The target is the tail fiber assembly protein from the Citrobacter freundii complex, and the stretch shown may be one domain of it: MDSQFYWSPSLGGFLLASDKQIRLESSTWPADAVEINDAVAATFMSKPAVGQVLGNVNGEPAWVDAYQAGLPRDIDRQNRINTATQYIDSMQWRDKALTGRLGENDLKKYGQWIDYIDELKALDIAEPVTWPYMPE
The starting binder is a nanobody, numbered straight along its chain: EVQLVESGGGLVQPGGSLRLSCAASGFKIRRYGMSWVRQAPGKGLEWVSYISGYKGTSNYADSVKGRFTISRDNSKNTLYLQMNSLRAEDTASYYCARNRGYFFAFAVWGQGTLVTVSS
Nobody has measured binding for any of this; the structures and the outcomes alike are computed predictions.

The first variant makes two swaps: Tyr32 to Val in the first binding loop, and Tyr54 to Trp in the second. In this variant, the bond with the target is predicted to be about as strong as in the starting design, so the starting design stays the current lead. Before the swaps, Tyr32 packs against the target's Thr130 and Pro132, and Tyr54 against its Tyr133 and Pro135. Afterwards, neither new side chain holds a steady contact. The binder also shifts in the model, and the salt bridge between its Arg31 and the target's Glu119 disappears. Losing all that at no predicted cost suggests these contacts add little, though the two swaps are only seen together.

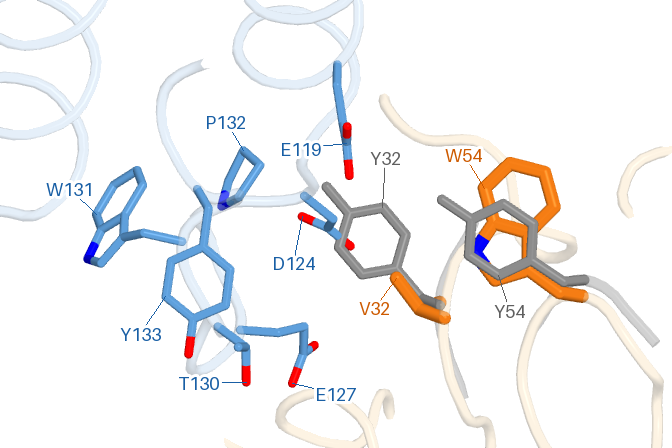
Close-up of Tyr32 to Val and Tyr54 to Trp, old side chains gray and new ones orange, with the target's Glu119, Asp124, Glu127, Thr130, Trp131, Pro132 and Tyr133 in blue. Here and below, any dashes link polar atoms that lie close in one sampled model; the text goes by what most predictions agree on, which may be fewer bonds.

Next, a single swap in the third binding loop: Phe104 to Leu. Under this swap, the predicted affinity of the binder moves downward, and the current lead is unchanged. Phe104 sits among greasy target residues, packing on Phe5, Phe14, Leu15 and Leu16, while its backbone hydrogen-bonds with the backbone of Phe14. For the leucine version, the model doesn't settle on a placement it trusts, so we can't read what replaces those contacts. Leucine is still greasy, but it is smaller and has no aromatic ring, which may be why it serves less well here.

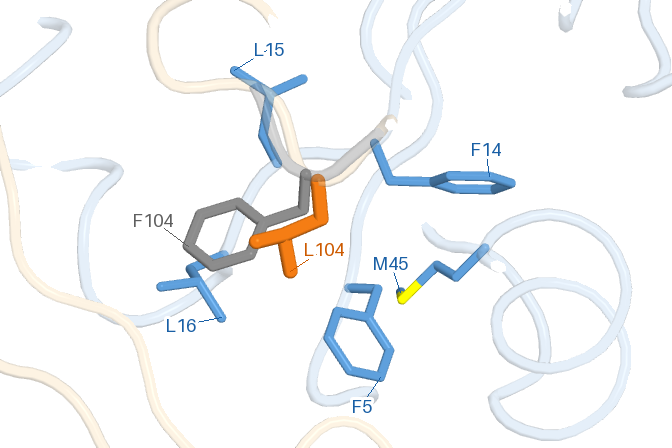
Close-up of Phe104 to Leu, with the target's Phe5, Phe14, Leu15, Leu16 and Met45.

One position back in the same loop, the next variant swaps Phe103 to Ala. Benchmarked against the current lead, it is predicted to rank higher for binding, so it becomes the new lead. Phe103 packs on the target's Leu11, Gly13, Leu15 and Pro30; the much smaller alanine keeps only Gly13. The gains are elsewhere. The binder shifts, Arg98 forms a salt bridge with the target's Asp124, and Tyr102 now packs on Leu11. Arg100 trades a hydrogen bond to the backbone of Leu11 for one to the backbone of Leu54. A reasonable inference is that the bulky ring was holding the loop in a less favorable position, and a small side chain lets its neighbors do more.

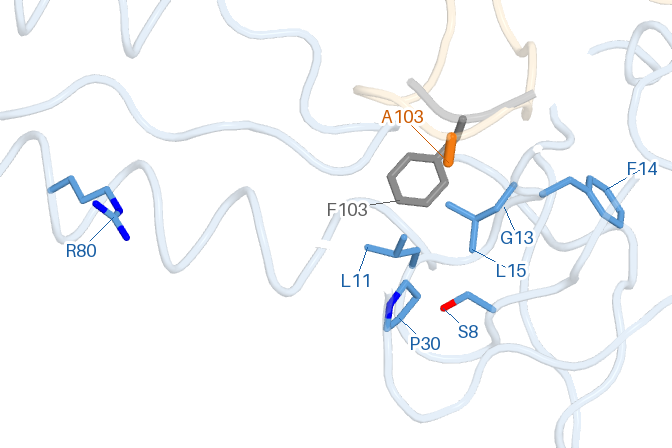
Close-up of Phe103 to Ala, with the target's Ser8, Leu11, Gly13, Phe14, Leu15, Pro30 and Arg80.

On that new lead, we have two swaps in the third loop: Phe104 to Leu again, now joined by Phe106 to Tyr. In this variant, the bond with the target is predicted to be far weaker than in the current lead, which stays in place. In the lead, Phe104 packs on the target's Phe5, Phe14, Leu16 and Met45 and keeps its backbone pairing with Phe14. Phe106 packs on Met45 as well. With both swaps made, the model gives no placement firm enough to interpret. Tyrosine brings a polar hydroxyl towards a greasy methionine, which may not help, but the pair can't be split into separate contributions.

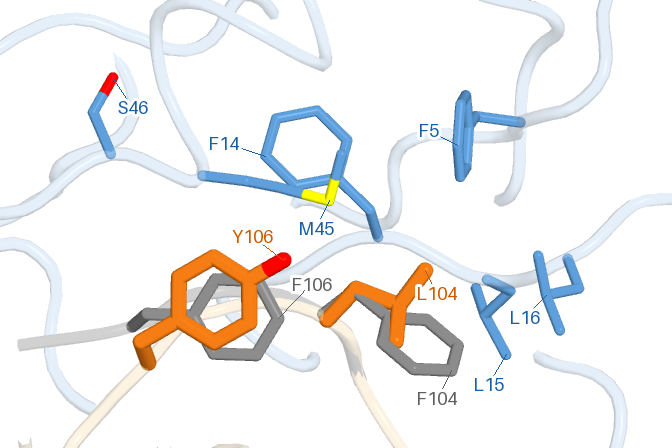
Close-up of Phe104 to Leu and Phe106 to Tyr, with the target's Phe5, Phe14, Leu15, Leu16, Met45 and Ser46.

Now Arg100 to Lys, still in the third loop, and a swap that keeps the positive charge. Under it, the predicted affinity moves downward, and the lead holds. In the lead, the Arg100 side chain hydrogen-bonds to the backbone of the target's Gly12 and Leu54, forms a salt bridge with Glu127 and packs on Pro128. Lysine is left with one hydrogen bond, to the backbone of Leu11. The binder shifts too, losing the salt bridge from Arg98 to Asp124 and the packing of Ala105 on Leu54. Charge alone doesn't seem to be enough: arginine's larger polar group can make several hydrogen bonds at once, and lysine's single amine has less to offer.

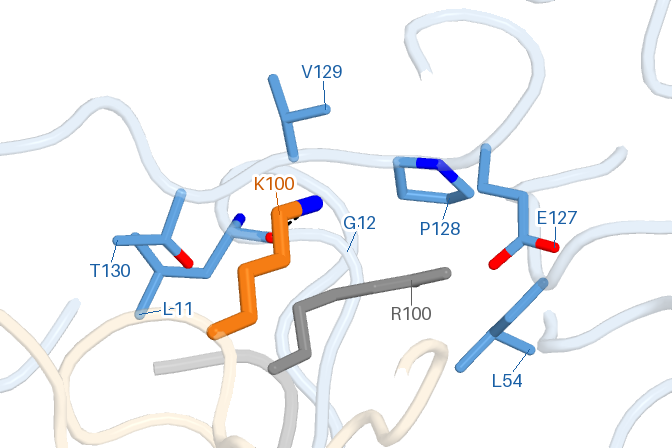
Close-up of Arg100 to Lys, with the target's Leu11, Gly12, Leu54, Glu127, Pro128, Val129 and Thr130.

The next variant pairs Gly33 to Trp, in the first loop, with Tyr102 to Asp, in the third. Benchmarked against the current lead, it is predicted to rank far higher for binding, and both swaps are carried forward in the new lead. Tyr102 had packed on the target's Leu11, Leu15, Arg23 and Thr28, with a hydrogen bond to the backbone of Thr28. Asp102 concentrates on Arg23 instead, with a salt bridge, packing, and a hydrogen bond from its own backbone. Trp33 only grazes Arg23, where Gly33 had no steady contact.

There is a gain in the second loop as well: the binder's Tyr50 now packs on Leu16 and Asp19 and hydrogen-bonds to Asp19. On the other side of the ledger, Phe104 no longer packs on Phe5, nor Ala105 on Leu54. A negative aspartate facing a positive arginine is an obvious match and a likely part of the improvement, but the tryptophan arrives at the same time, so the credit stays shared.

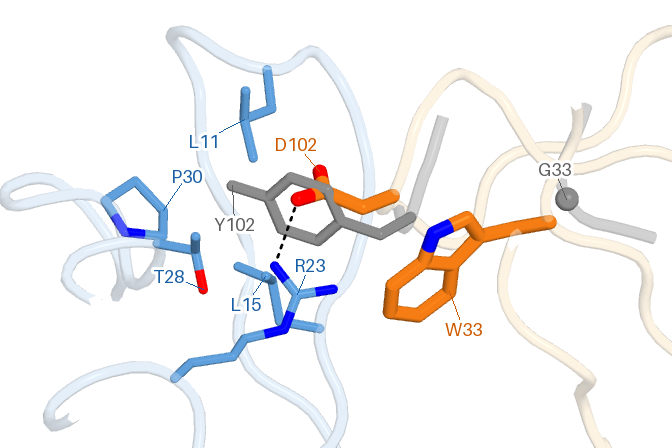
Close-up of Gly33 to Trp and Tyr102 to Asp, with the target's Leu11, Leu15, Arg23, Thr28 and Pro30.

Back to position 104, this time Phe104 to Val. In this variant, the bond with the target is predicted to be far weaker than in the current lead, so phenylalanine stays. The contact list hardly prepares us for that. Valine keeps the backbone pairing with Phe14 and the packing on Phe14 and Leu16, and even adds Met45, while the binder's Asn59 gains packing on Leu16. The contacts don't explain the drop. Valine is a good deal smaller than phenylalanine, so it may simply fill the greasy site less well.

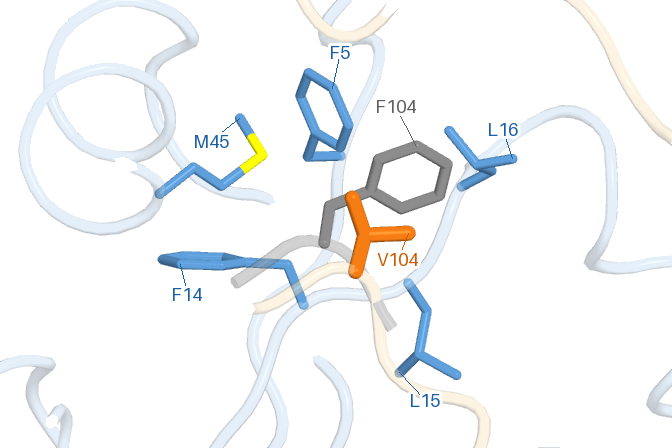
Close-up of Phe104 to Val, with the target's Phe5, Phe14, Leu15, Leu16 and Met45.

In the second loop, the swap is Tyr50 to Leu. Under it, the predicted affinity of this binder moves sharply downward, and the lead is unchanged. Tyr50 does two jobs in the lead: it packs on the target's Leu16 and Asp19, and it hydrogen-bonds to Asp19. The leucine variant has no reliable modelled placement, so its contacts stay unknown. Still, leucine can offer grease to Leu16 but has no polar group for Asp19, and that missing half is a plausible reason for the fall.

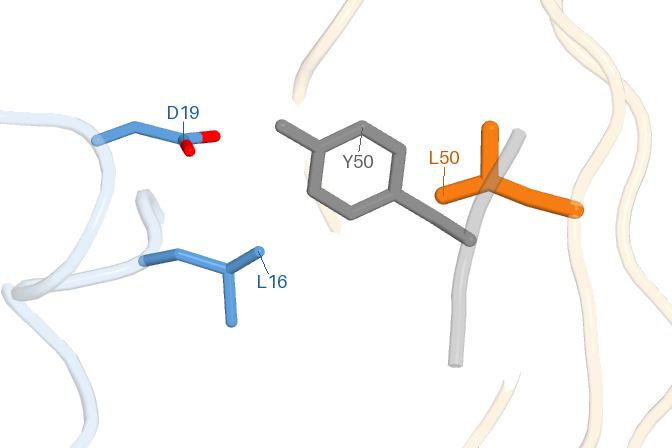
Close-up of Tyr50 to Leu, with the target's Leu16 and Asp19.

Here is Phe104 to Leu once more, now on a lead that carries Trp33, Asp102 and Ala103. Benchmarked against that lead, the variant is predicted to rank about equally for binding, and the lead stays as it is. Leucine keeps the backbone pairing with Phe14 and packs on Phe5, Phe14, Leu16 and Met45, while Asn59 picks up packing on Leu16. So the same swap that costs binding in the starting design is predicted to be tolerated here. Leucine is greasy and larger than valine, which may let it cover enough of this site once the surroundings have changed.

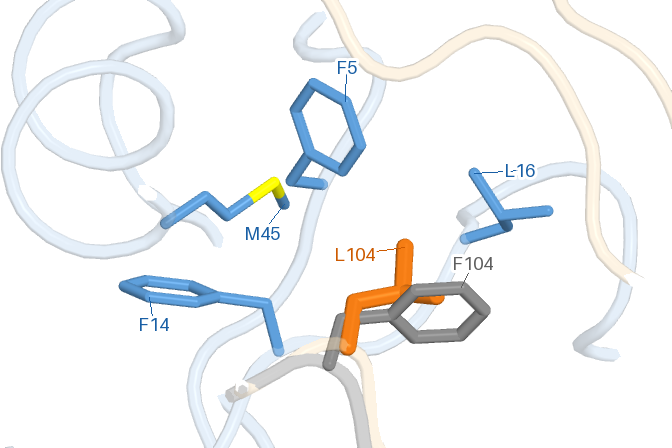
Close-up of Phe104 to Leu, the old binder laid onto the new pose, with the target's Phe5, Phe14, Leu16 and Met45.

At position 103, already reduced to alanine, we now go smaller still: Ala103 to Gly. In this variant, the bond with the target is predicted to be weaker than in the current lead, so alanine stays. Ala103 packs on the target's Leu11 and Gly13. Glycine makes only faint contact with Leu11 and Phe14. It has no side chain to pack and it leaves the backbone freer to move, and either could account for the loss.

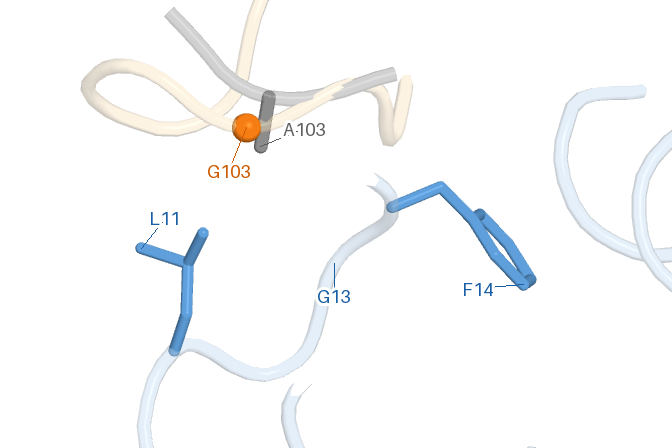
Close-up of Ala103 to Gly, with the target's Leu11, Gly13 and Phe14.

Two swaps in the third loop come next: Arg100 to Tyr and Phe104 to Met. Under this pair, the predicted affinity moves sharply downward, and neither is kept. Tyr100 keeps a hydrogen bond to the backbone of Leu54 and packs on Val53, Leu54, Glu127 and Pro128, but the bond to Gly12 is gone. Met104 looks comfortable on paper, packing on Phe5, Phe14 and Leu16 with the backbone pairing intact.

Around them the traffic runs both ways. Arg31 gains packing on Glu119 and Tyr54 on Thr130, and Leu45 moves from Met45 to Ser46. Asp102 loses its packing on Arg23, and Ala103 its packing on Leu11. These contacts don't account for so large a drop, and the pair doesn't tell us which swap matters more.

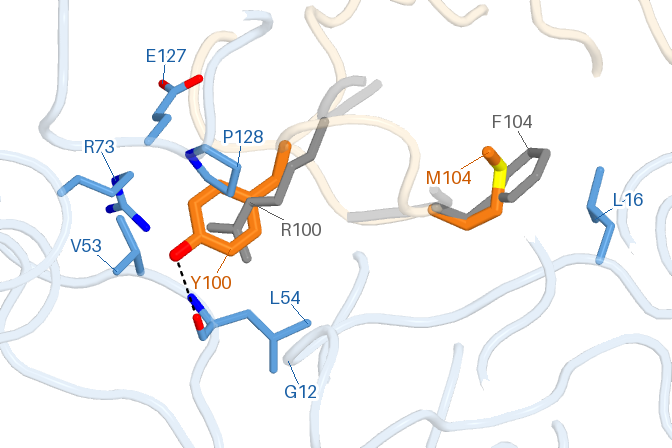
Close-up of Arg100 to Tyr and Phe104 to Met, with the target's Gly12, Leu16, Val53, Leu54, Arg73, Glu127 and Pro128.

Next, Phe104 to Tyr, which adds just a hydroxyl to the ring. Benchmarked against the current lead, this variant is predicted to rank far lower for binding, and phenylalanine stays. In the lead, that ring packs on Phe14 and Leu16. With tyrosine, the model can't place the complex with any assurance. The likely difficulty is polarity: the added hydroxyl would have to sit among greasy side chains.

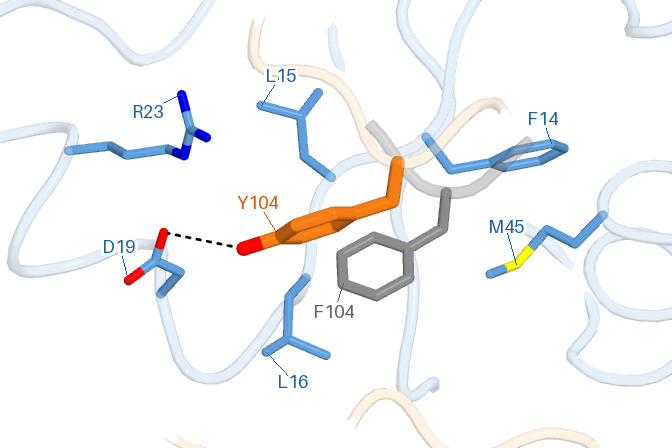
Close-up of Phe104 to Tyr, with the target's Phe14, Leu15, Leu16, Asp19, Arg23 and Met45.

We return to position 100 for Arg100 to Ile. In this variant, the bond with the target is predicted to be far weaker than in the current lead, which remains. Arg100 hydrogen-bonds to the backbone of Gly12 and Leu54 and packs on Pro128; isoleucine holds no steady contact at all. Its side chain is purely greasy, so it can't replace those hydrogen bonds, and that probably matters here.

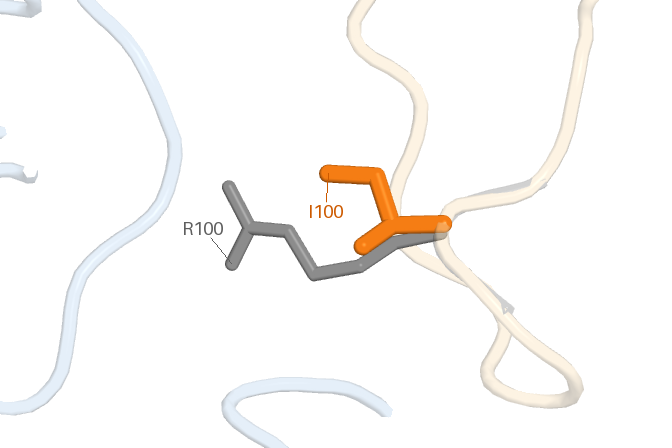
Close-up of Arg100 to Ile, the old binder laid onto the new pose, with no target residue close enough to be drawn.

What about a larger aromatic at 104? The swap is Phe104 to Trp. Under it, the predicted affinity moves sharply downward, and the lead keeps its phenylalanine. Trp104 leaves Phe14 and Leu16 and packs on Leu15 and Arg23 instead, without the backbone pairing. The whole binder shifts. Leu45 loses Met45, Tyr50 loses its packing on Asp19, and Asn59 loses its hydrogen bond to Asp19. The salt bridge from Arg31 to Glu119 returns, but it doesn't make up the difference. Tryptophan is probably too big for the space phenylalanine fills.

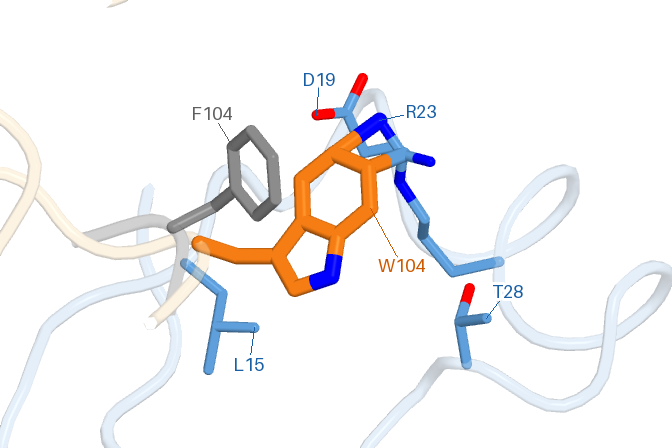
Close-up of Phe104 to Trp, the old binder laid onto the new pose, with the target's Leu15, Asp19, Arg23 and Thr28.

The next variant changes two loops at once, with Tyr50 to Lys and Asp102 to Ser. Benchmarked against the current lead, it is predicted to rank far lower for binding, so both original residues stay. In the lead, Tyr50 serves Leu16 and Asp19, while Asp102 holds Arg23 through its salt bridge. No trustworthy placement comes out for the double swap. Serine carries no charge to pair with Arg23, which is one likely cost, but the share belonging to each swap is unknown.

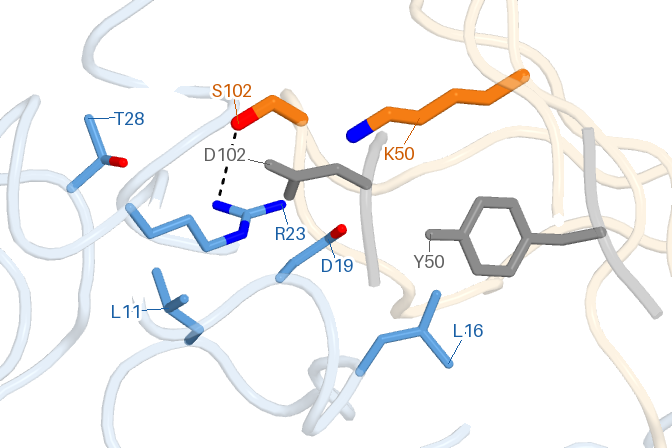
Close-up of Tyr50 to Lys and Asp102 to Ser, with the target's Leu11, Leu16, Asp19, Arg23 and Thr28.

Another pair: Tyr50 to Ile, in the second loop, and Phe106 to Tyr, in the third. In this variant, the bond with the target is predicted to be far weaker than in the current lead, and nothing is carried forward. The lead has Tyr50 on Leu16 and Asp19, and Phe106 on Met45. The modelled placement of the variant is too uncertain to show what becomes of either. Isoleucine, like leucine, has nothing polar to offer Asp19, which fits the drop, though the swap at 106 may contribute too.

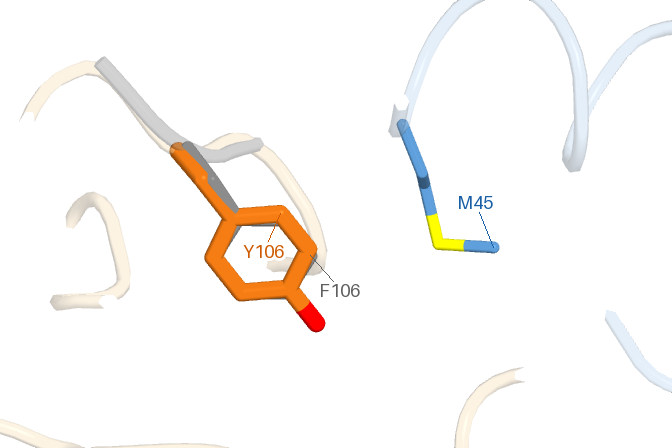
Close-up of Phe106 to Tyr, the variant laid onto the earlier design's pose, with the target's Met45.

And Phe104 to Gly, which removes the side chain altogether. Under this swap, the predicted affinity of the binder moves sharply downward, and the lead stands. The packing on Phe14 and Leu16 has no side chain left to make it, and the model finds no dependable placement. That absence of any greasy surface is the simplest reading.

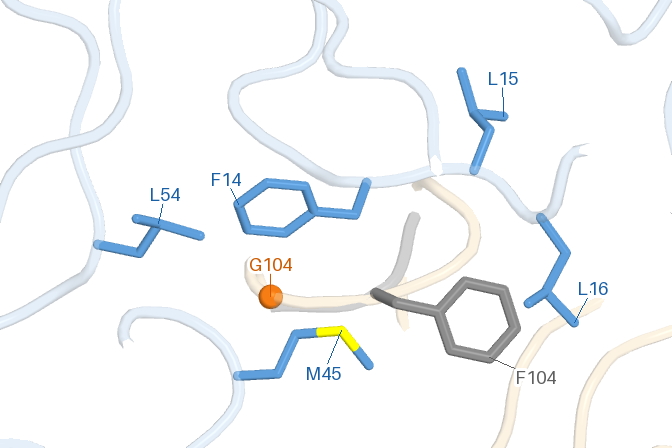
Close-up of Phe104 to Gly, with the target's Phe14, Leu15, Leu16, Met45 and Leu54.

That completes the series. The best design overall is the one carrying Gly33 to Trp, Tyr102 to Asp and Phe103 to Ala, and it is predicted to bind far better than the starting nanobody: EVQLVESGGGLVQPGGSLRLSCAASGFKIRRYWMSWVRQAPGKGLEWVSYISGYKGTSNYADSVKGRFTISRDNSKNTLYLQMNSLRAEDTASYYCARNRGDAFAFAVWGQGTLVTVSS

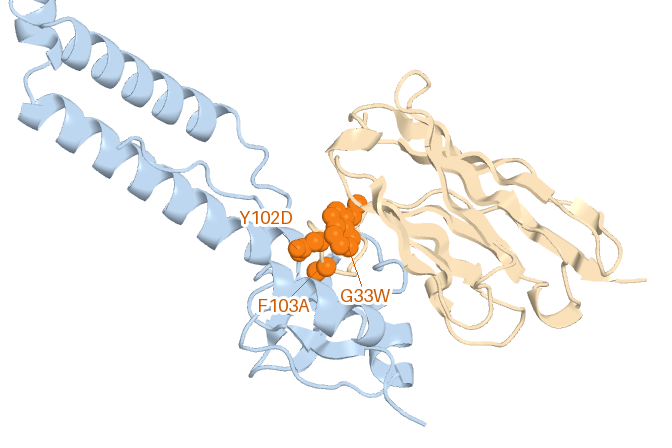
The whole final complex, target pale blue and binder pale orange, with the side chains that differ from the start as orange spheres.

So what does this target want from a binder? At 104, the predictions favor a greasy side chain of the right size against Phe14 and Leu16. Phenylalanine is the safest choice. Leucine matches it in the later design but not in the starting one. Valine, glycine, tyrosine and tryptophan all fall far behind, and methionine is only seen alongside a swap at 100.

At 100, they favor arginine, with hydrogen bonds to the backbone of Gly12 and Leu54. Lysine is worse and isoleucine far worse; tyrosine does badly too, but in company. At 103, alanine is favored over both the bulkier phenylalanine and the bare glycine.

At 102, a negative side chain facing the target's Arg23 looks promising, with the caution that aspartate arrives together with Trp33 and that serine is only tried beside another swap. At 50, tyrosine suits a spot with greasy Leu16 next to polar Asp19. Leucine alone is far worse, while isoleucine and lysine fail in pairs. At 106, phenylalanine on Met45 is the cautious choice, since tyrosine appears only in poor pairs. Positions 32 and 54 seem more forgiving, at least when changed together in the starting design.

What the predictions advise against is putting polar groups or excess bulk into the greasy site at 104, giving up the arginine at 100, and judging a variant by its contact list alone.